The target is an AraC-like DNA-binding protein from Alcaligenaceae, possibly a single domain of the full protein. The site lies toward its C-terminal end, where short helices and their connecting loops present a mixture of hydrophobic, hydroxyl-bearing and positively charged side chains.

Target sequence: MLGQPHNYREALLHNAPTPQPAYITRAQDYIAEHCGQPITINDIAAHAAISVRSLHAGFQHYHGTTPMAYLKLVRLQRVREELLRARASNTQTSVTQVALDWGFSHFGHFSNAYRRQFNELPSQTLRG

The starting design is a 64-residue minibinder that meets this surface with two helices: QTEEEDLAEYLRLKRIMDFLEYLLKGVAGFMSKEEYLEVDREMWENVEKAQAAKDRMIEAARNR

Predicted structure:
Amino acid sequence: MLGQPHNYREALLHNAPTPQPAYITRAQDYIAEHCGQPITINDIAAHAAISVRSLHAGFQHYHGTTPMAYLKLVRLQRVREELLRARASNTQTSVTQVALDWGFSHFGHFSNAYRRQFNELPSQTLRG
Amino acid sequence: QTEEEDLAEYLRLKRIMDFLEYLLKGVAGFMSKEEYLEVDREMWENVEKAQAAKDRMIEAARNR
């Protein structure tokens, strides 16, 4: 029902409220809204009105990840969405500029993370 | 191609990619849109080649 997540398990979970403390939701919302900016763990914790330690514990307990790893995942998803839109509209697009727009400055690390997440390189996504 | 040849190819491609990244970050001055897109295309083609060489080395190591 809720669109095209990269993971079908996540799509199946969209039909019910997320069973997690409100501060985790606030952190996730902040990340989704500001992921294109150079936000820090302290920025995320401050917005969620929680300590960095509690934020890490909550993300580990409810999602098995860290807040900064979650930010990275959101950024990778936004890059892929933009590349797919560019492919669909036949828009001339720089993979480098899209990566920079979403906060990736080390392109080797970016390409490795992207391939690990999506099983293809960003240029392959763009070219189809 | 041997693992030694794949390593040499990977290292050569990494040096080219590092230089093209330097250009794309604007340190060497401004590029026209057309130049930027061409440099970007070349960089990412080399990323694909470097990944392929890396994959061959990983597969070879698994087969030992």

Every structure and binding outcome described here comes from prediction, and none from experiment. Each trial mutates the running best, which at first is the starting design.

The first trial makes the mutation D55→A, and the predicted hold on the target becomes much looser. D55, on the binder's second helix, forms a salt bridge with the target's R115. Alanine has neither the charge nor the reach to keep it, and the variant finds no reliable placement on the target. The ion pair appears to be an important anchor, and D55 stays.

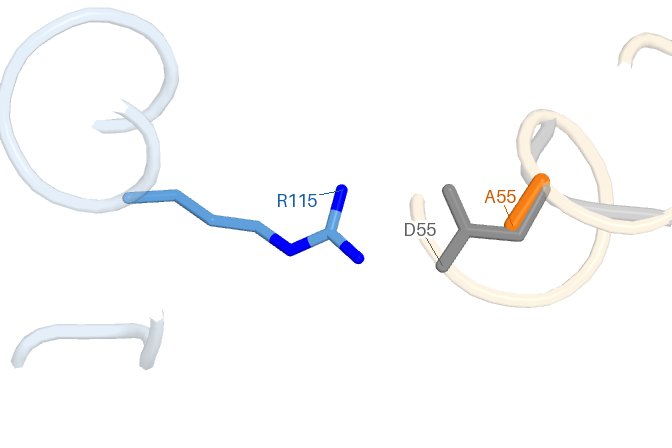
D55→A near the target's R115, overlaid on the earlier pose, with the old side chain gray, the new one orange and target residues blue. These views use one predicted model apiece and draw its polar contacts as dashes; a bond that most other predictions lack is treated as absent in the text.

As for W44→V, the binder ends up binding worse in the prediction. W44, also on the second helix, lies against the target's V95, F110, S111 and P122 and hydrogen-bonds to T96. An indole offers a broad nonpolar face together with an NH donor, whereas valine is small and has no side-chain donor. Losing both probably explains why the variant's position becomes uncertain. Tryptophan is retained.

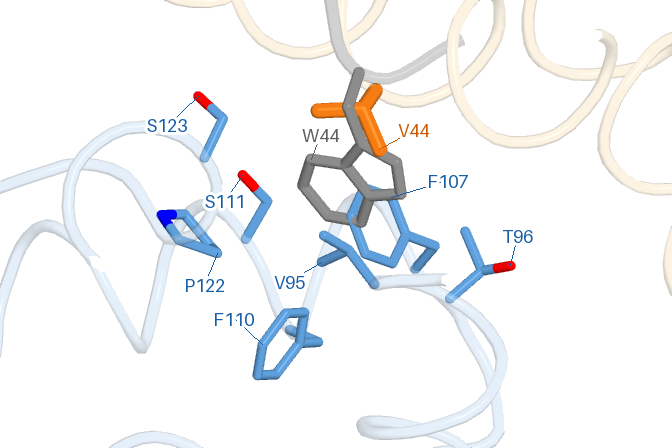
W44→V among the target's V95, T96, F110, S111 and P122.

Introducing D40→S sharply lowers the predicted affinity. The binder's D40 rests against the target's S94, where a loop runs into a helix, and hydrogen-bonds to S94, T96 and the backbone of V95 and T96. A carboxylate suits the start of a helix, where backbone NH groups lack partners. Serine, shorter and neutral, presumably cannot sustain this network. No dependable complex emerges, and the mutation is dropped.

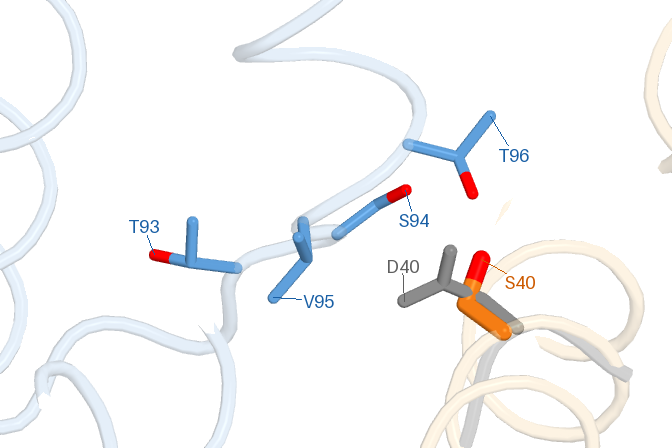
D40→S beside the target's S94, V95 and T96, overlaid on the earlier pose.

The next trial evaluates L24→H + K25→T + Y36→N + D40→V. This binder is computed to bind far more weakly than the running best. On its first helix, L24 had packed against the target's T96, while K25 lay on F107 and hydrogen-bonded to the backbone of S105. On its second, Y36 had touched S94. The variant has no clear binding mode and is discarded. Losing the D40 carboxylate could be enough, although the mutations cannot be judged separately.

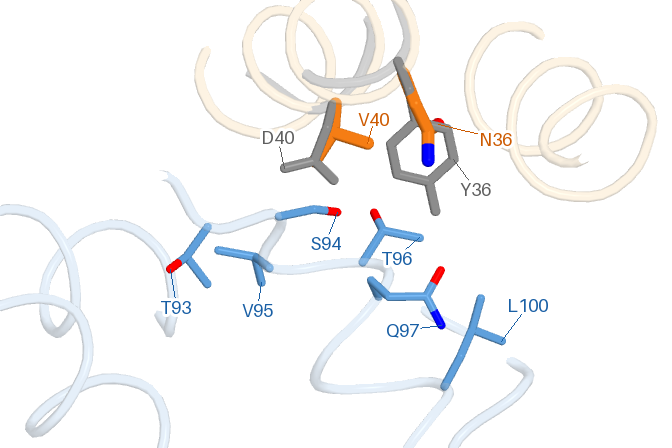
D40→V and Y36→N near the target's S94, V95, T96 and Q97, overlaid on the earlier pose.

With D40→A + M43→F, the binder likely ranks far below the running best in predicted binding. M43, on the second helix, only grazes the target's T96 and F107. A phenylalanine there could in principle meet the ring of F107, but alanine removes the hydrogen bonds of the D40 side chain, and the model cannot place the variant with confidence. The pair is set aside, leaving the effect of F43 alone unknown.

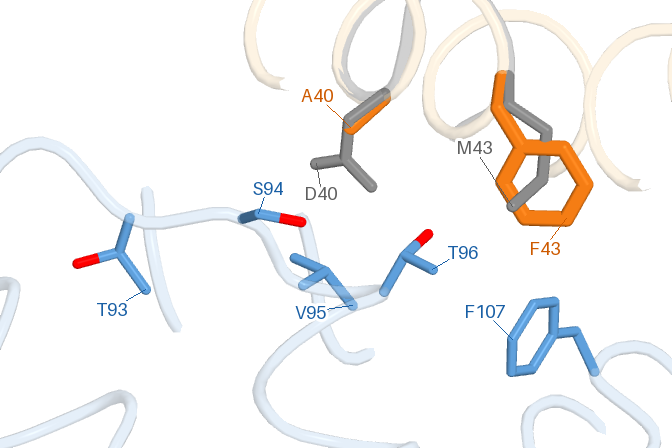
D40→A and M43→F near the target's S94, V95, T96 and F107, overlaid on the earlier pose.

Swapping in Y36→D + L37→V + V47→L + D55→N is expected to leave a much weaker binder. All lie on the second helix, where Y36 touches the target's S94, L37 meets Q92 and S94, and V47 packs against L121. Asparagine resembles D55 in shape but lacks the charge for a salt bridge with R115. That loss may combine with reduced packing at positions 36 and 37. The pose is unresolved, and none of these mutations is kept.

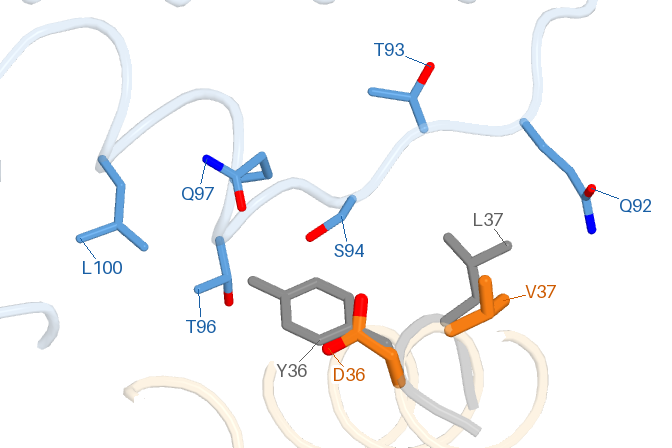
Y36→D and L37→V near the target's Q92, T93 and S94, overlaid on the earlier pose.

The mutation E48→Q makes the modelled hold much looser. The binder's E48 sits against the target's L121 and Q124, hydrogen-bonds to S123 and forms a salt bridge with R127. Glutamine is nearly the same size and can still form hydrogen bonds, yet the variant has no well-defined position. So conservative a substitution points to the negative charge as the feature that matters. E48 remains.

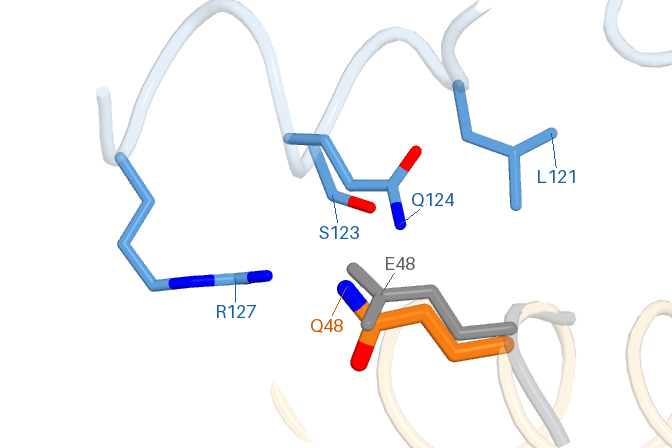
E48→Q beside the target's L121, S123, Q124 and R127, overlaid on the earlier pose.

As for L37→F, the binder ends up with much better predicted binding. Leucine touches Q92 and S94 in the target's loop. Phenylalanine keeps those contacts and also reaches T93 between them. Even polar residues offer carbon atoms and flat peptide groups to pack against, and the broader ring probably covers this stretch more fully. F37 is carried forward in the new running best.

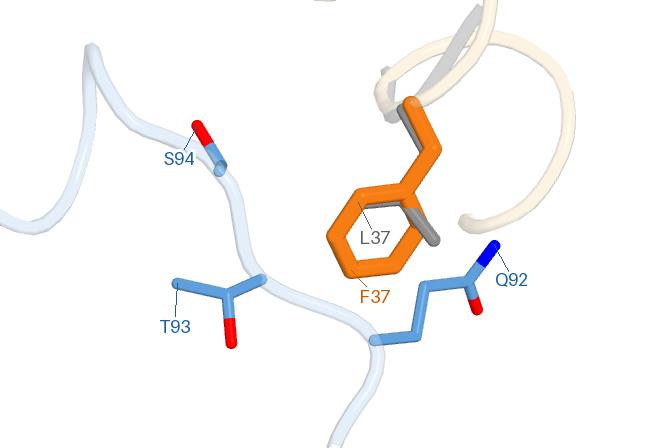
L37→F beside the target's Q92, T93 and S94.

Introducing E21→S + K25→R + Y36→S + E48→Q greatly lowers the computed affinity. E21 and K25, on the first helix, both lie against the target's F107, and Y36 had met S94. The serines offer less packing surface, while arginine keeps the charge of K25 in a different shape. No trustworthy pose results. E48→Q was already damaging alone, so this discarded set reveals little about the other positions.

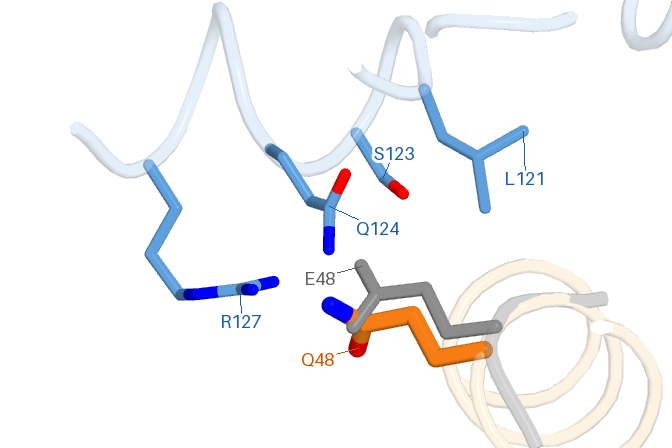
E48→Q near the target's L121, S123, Q124 and R127, overlaid on the earlier pose.

Another trial evaluates F37→K + W44→D + V47→Y + D55→E. This binder is predicted to bind far more weakly than the running best. It gives up the ring on the target's Q92–S94 loop and puts a charge in place of W44, which by now also touches S123. It also enlarges the side chain facing L121 and lengthens the one paired with R115. Losing the aromatic packing is a plausible reason that no convincing complex forms, but the causes are entangled. The running best stands.

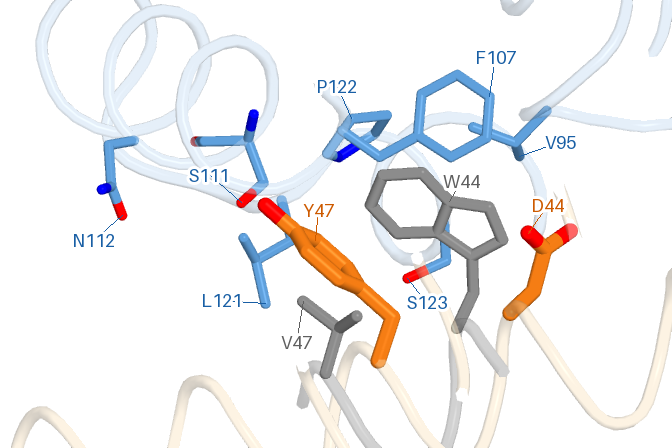
W44→D and V47→Y near the target's V95, S111, L121 and P122, overlaid on the earlier pose.

With E21→I + K25→P + F37→Y + E48→I, the binder likely falls far below the running best in modelled binding, and its placement is uncertain. Isoleucine at position 48 cannot pair with the target's R127. Proline removes the lysine that reached S105 and may distort the first helix. Either could hide the effects of isoleucine beside F107 or tyrosine on the Q92–S94 loop. The set is not kept.

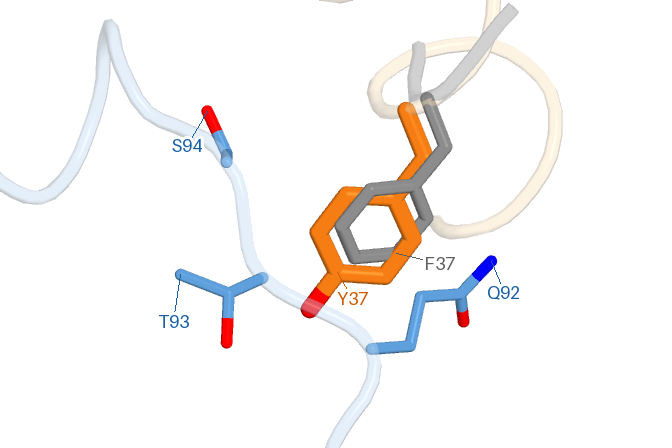
F37→Y beside the target's Q92, T93 and S94.

Swapping in A50→K + A60→R is predicted to leave a stronger binder. Both positions lie on the second helix, and neither makes lasting contact with the target before or after, so the contacts do not explain the gain. The added positive charges might favor the helix or alter the overall electrostatics of an acidic binder. Both mutations enter the running best, with their separate contributions unknown.

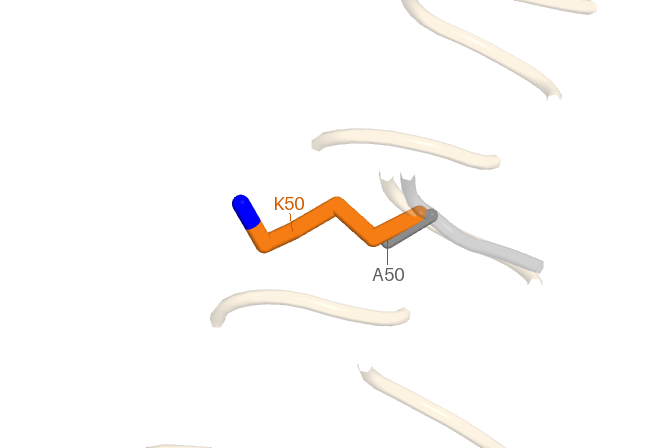
A50→K on the binder, with no target residue near enough to be drawn.

The mutation E21→T makes the predicted hold looser. Threonine still packs against the target's F107, as glutamate does, so the contacts give no clear cause. A short, β-branched side chain may cover the ring less well than the methylene groups of glutamate, and it is generally less comfortable in a helix. E21 is retained.

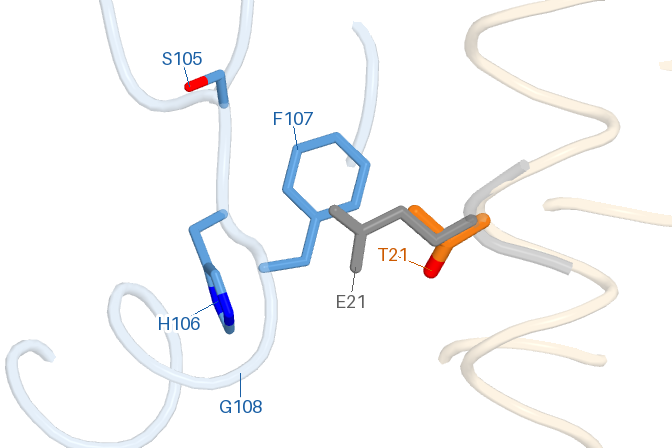
E21→T near the target's S105, H106, F107 and G108.

As for L24→V + Y36→N + D40→Y + D55→Y, the binder ends up binding much worse in the model. Tyrosines replace both the aspartate that hydrogen-bonds to the target's S94–T96 segment and the one that pairs with R115. Smaller side chains also replace those that had touched T96 and S94. The lack of a credible pose fits the earlier results of removing either aspartate alone, and the variant is abandoned.

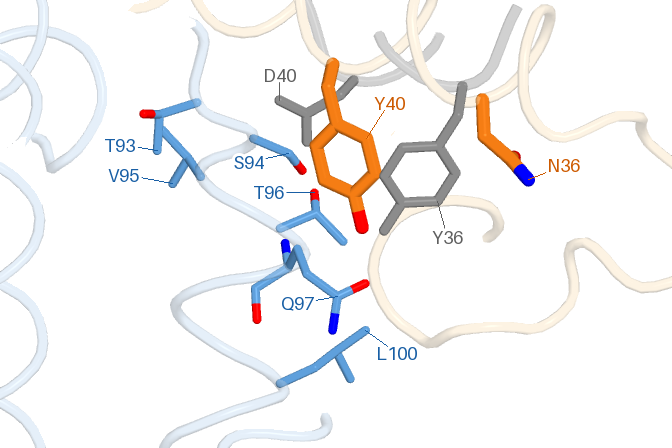
D40→Y and Y36→N near the target's S94, V95, T96 and Q97, overlaid on the earlier pose.

Introducing M43→V lowers the predicted affinity. In the running best, M43 packs against the target's F107. Valine does too, and the binder's E21 even gains a hydrogen bond to the backbone of F107, so the contacts alone do not account for the decline. Long, flexible methionine may fit the ring more closely, or support the helix better, than branched valine. M43 stays.

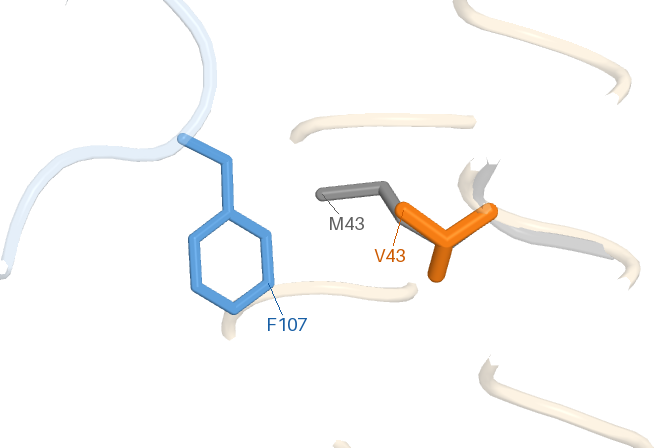
M43→V beside the target's F107.

The next trial evaluates F37→L + D40→E + V47→A + Q51→A. This binder is expected to bind far more weakly than the running best. Leucine undoes the earlier gain on the target's loop, and the alanines shorten V47, which packs on L121, and Q51, which lies against R115 and L121. Glutamate keeps the charge of D40, but its extra methylene may misplace the carboxylate. Any of these could contribute to the poorly defined complex, and none is carried forward.

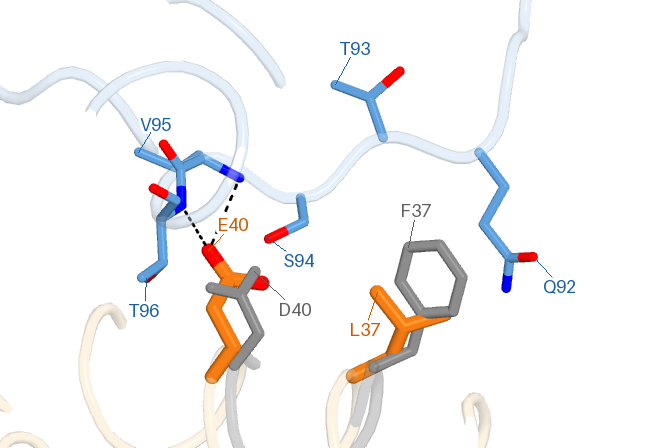
D40→E and F37→L beside the target's Q92, T93, S94, V95 and T96.

With Y22→F + E42→A + Q51→T + A53→V, the binder likely ranks above the running best in predicted binding. Of these positions, only 51 steadily touches the target, and threonine keeps the packing of glutamine against R115 and L121. Elsewhere, the binder's W44 gains contact with the target's F107, which suggests slightly different seating. No single mutation can be credited, and the whole set joins the running best.

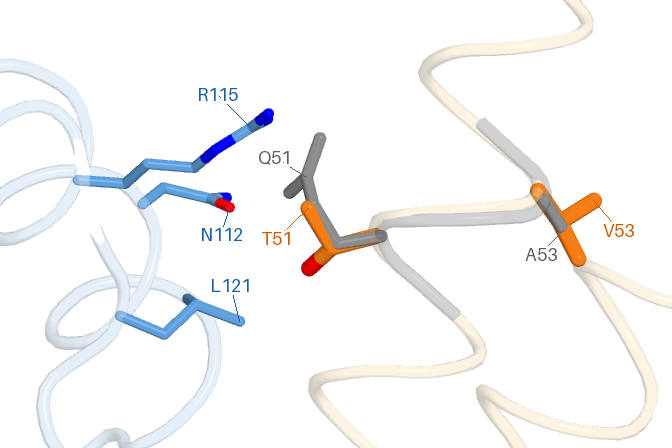
Q51→T and A53→V, with the target's N112, R115 and L121.

Swapping in F37→S is predicted to leave a much weaker binder. Phenylalanine spans the target's Q92, T93 and S94, whereas serine makes no sustained contact with the target. Together with the earlier gain over leucine, this suggests that the loop rewards broad packing more than a small polar partner. F37 is retained.

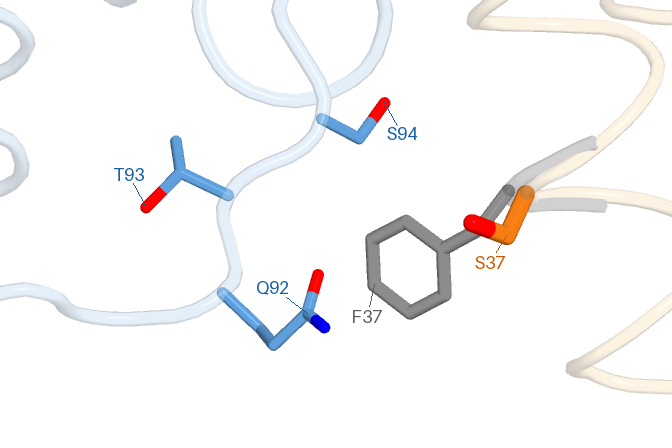
F37→S near the target's Q92, T93 and S94.

The best design overall carries Y22→F + L37→F + E42→A + A50→K + Q51→T + A53→V + A60→R. It is predicted to bind far better than the starting design, with a confidently modelled interface.

Final sequence: QTEEEDLAEYLRLKRIMDFLEFLLKGVAGFMSKEEYFEVDRAMWENVEKKTAVKDRMIERARNR

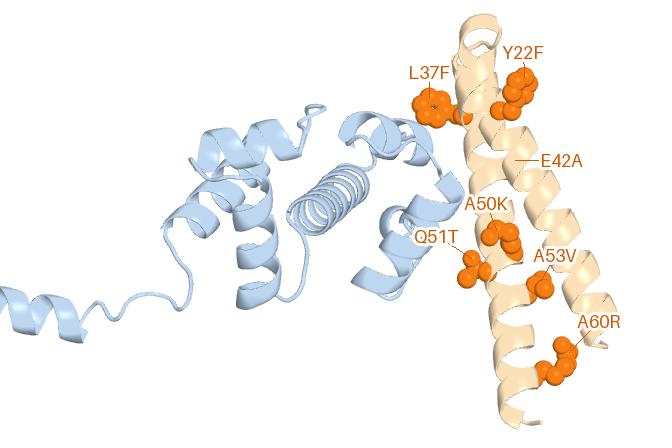
The final complex, with the target pale blue, the binder pale orange and the side chains that differ from the start shown as orange spheres.

For this target, the predictions favor a binder that combines well-placed carboxylates with aromatic packing along one helix. Aspartate at position 40 meets the start of the target's helix at S94–T96, glutamate at 48 pairs with R127 and hydrogen-bonds to S123, and aspartate at 55 pairs with R115. Phenylalanine at 37 covers the Q92–S94 loop. Tryptophan at 44 fills the patch around V95, F107, F110, S111 and P122 while hydrogen-bonding to T96.

Around these anchors, the predictions prefer the longer E21 and M43 to short, branched replacements against the target's F107. The binder's M17 on G108, L24 on T96, K25 at S105 and F107, V47 on L121, and T51 on R115 and L121 complete the modelled interface, although none is tested alone. The changes to avoid are neutralizing any of the anchoring carboxylates, even with a similarly shaped amide, and shrinking the aromatic side chains at 37 or 44.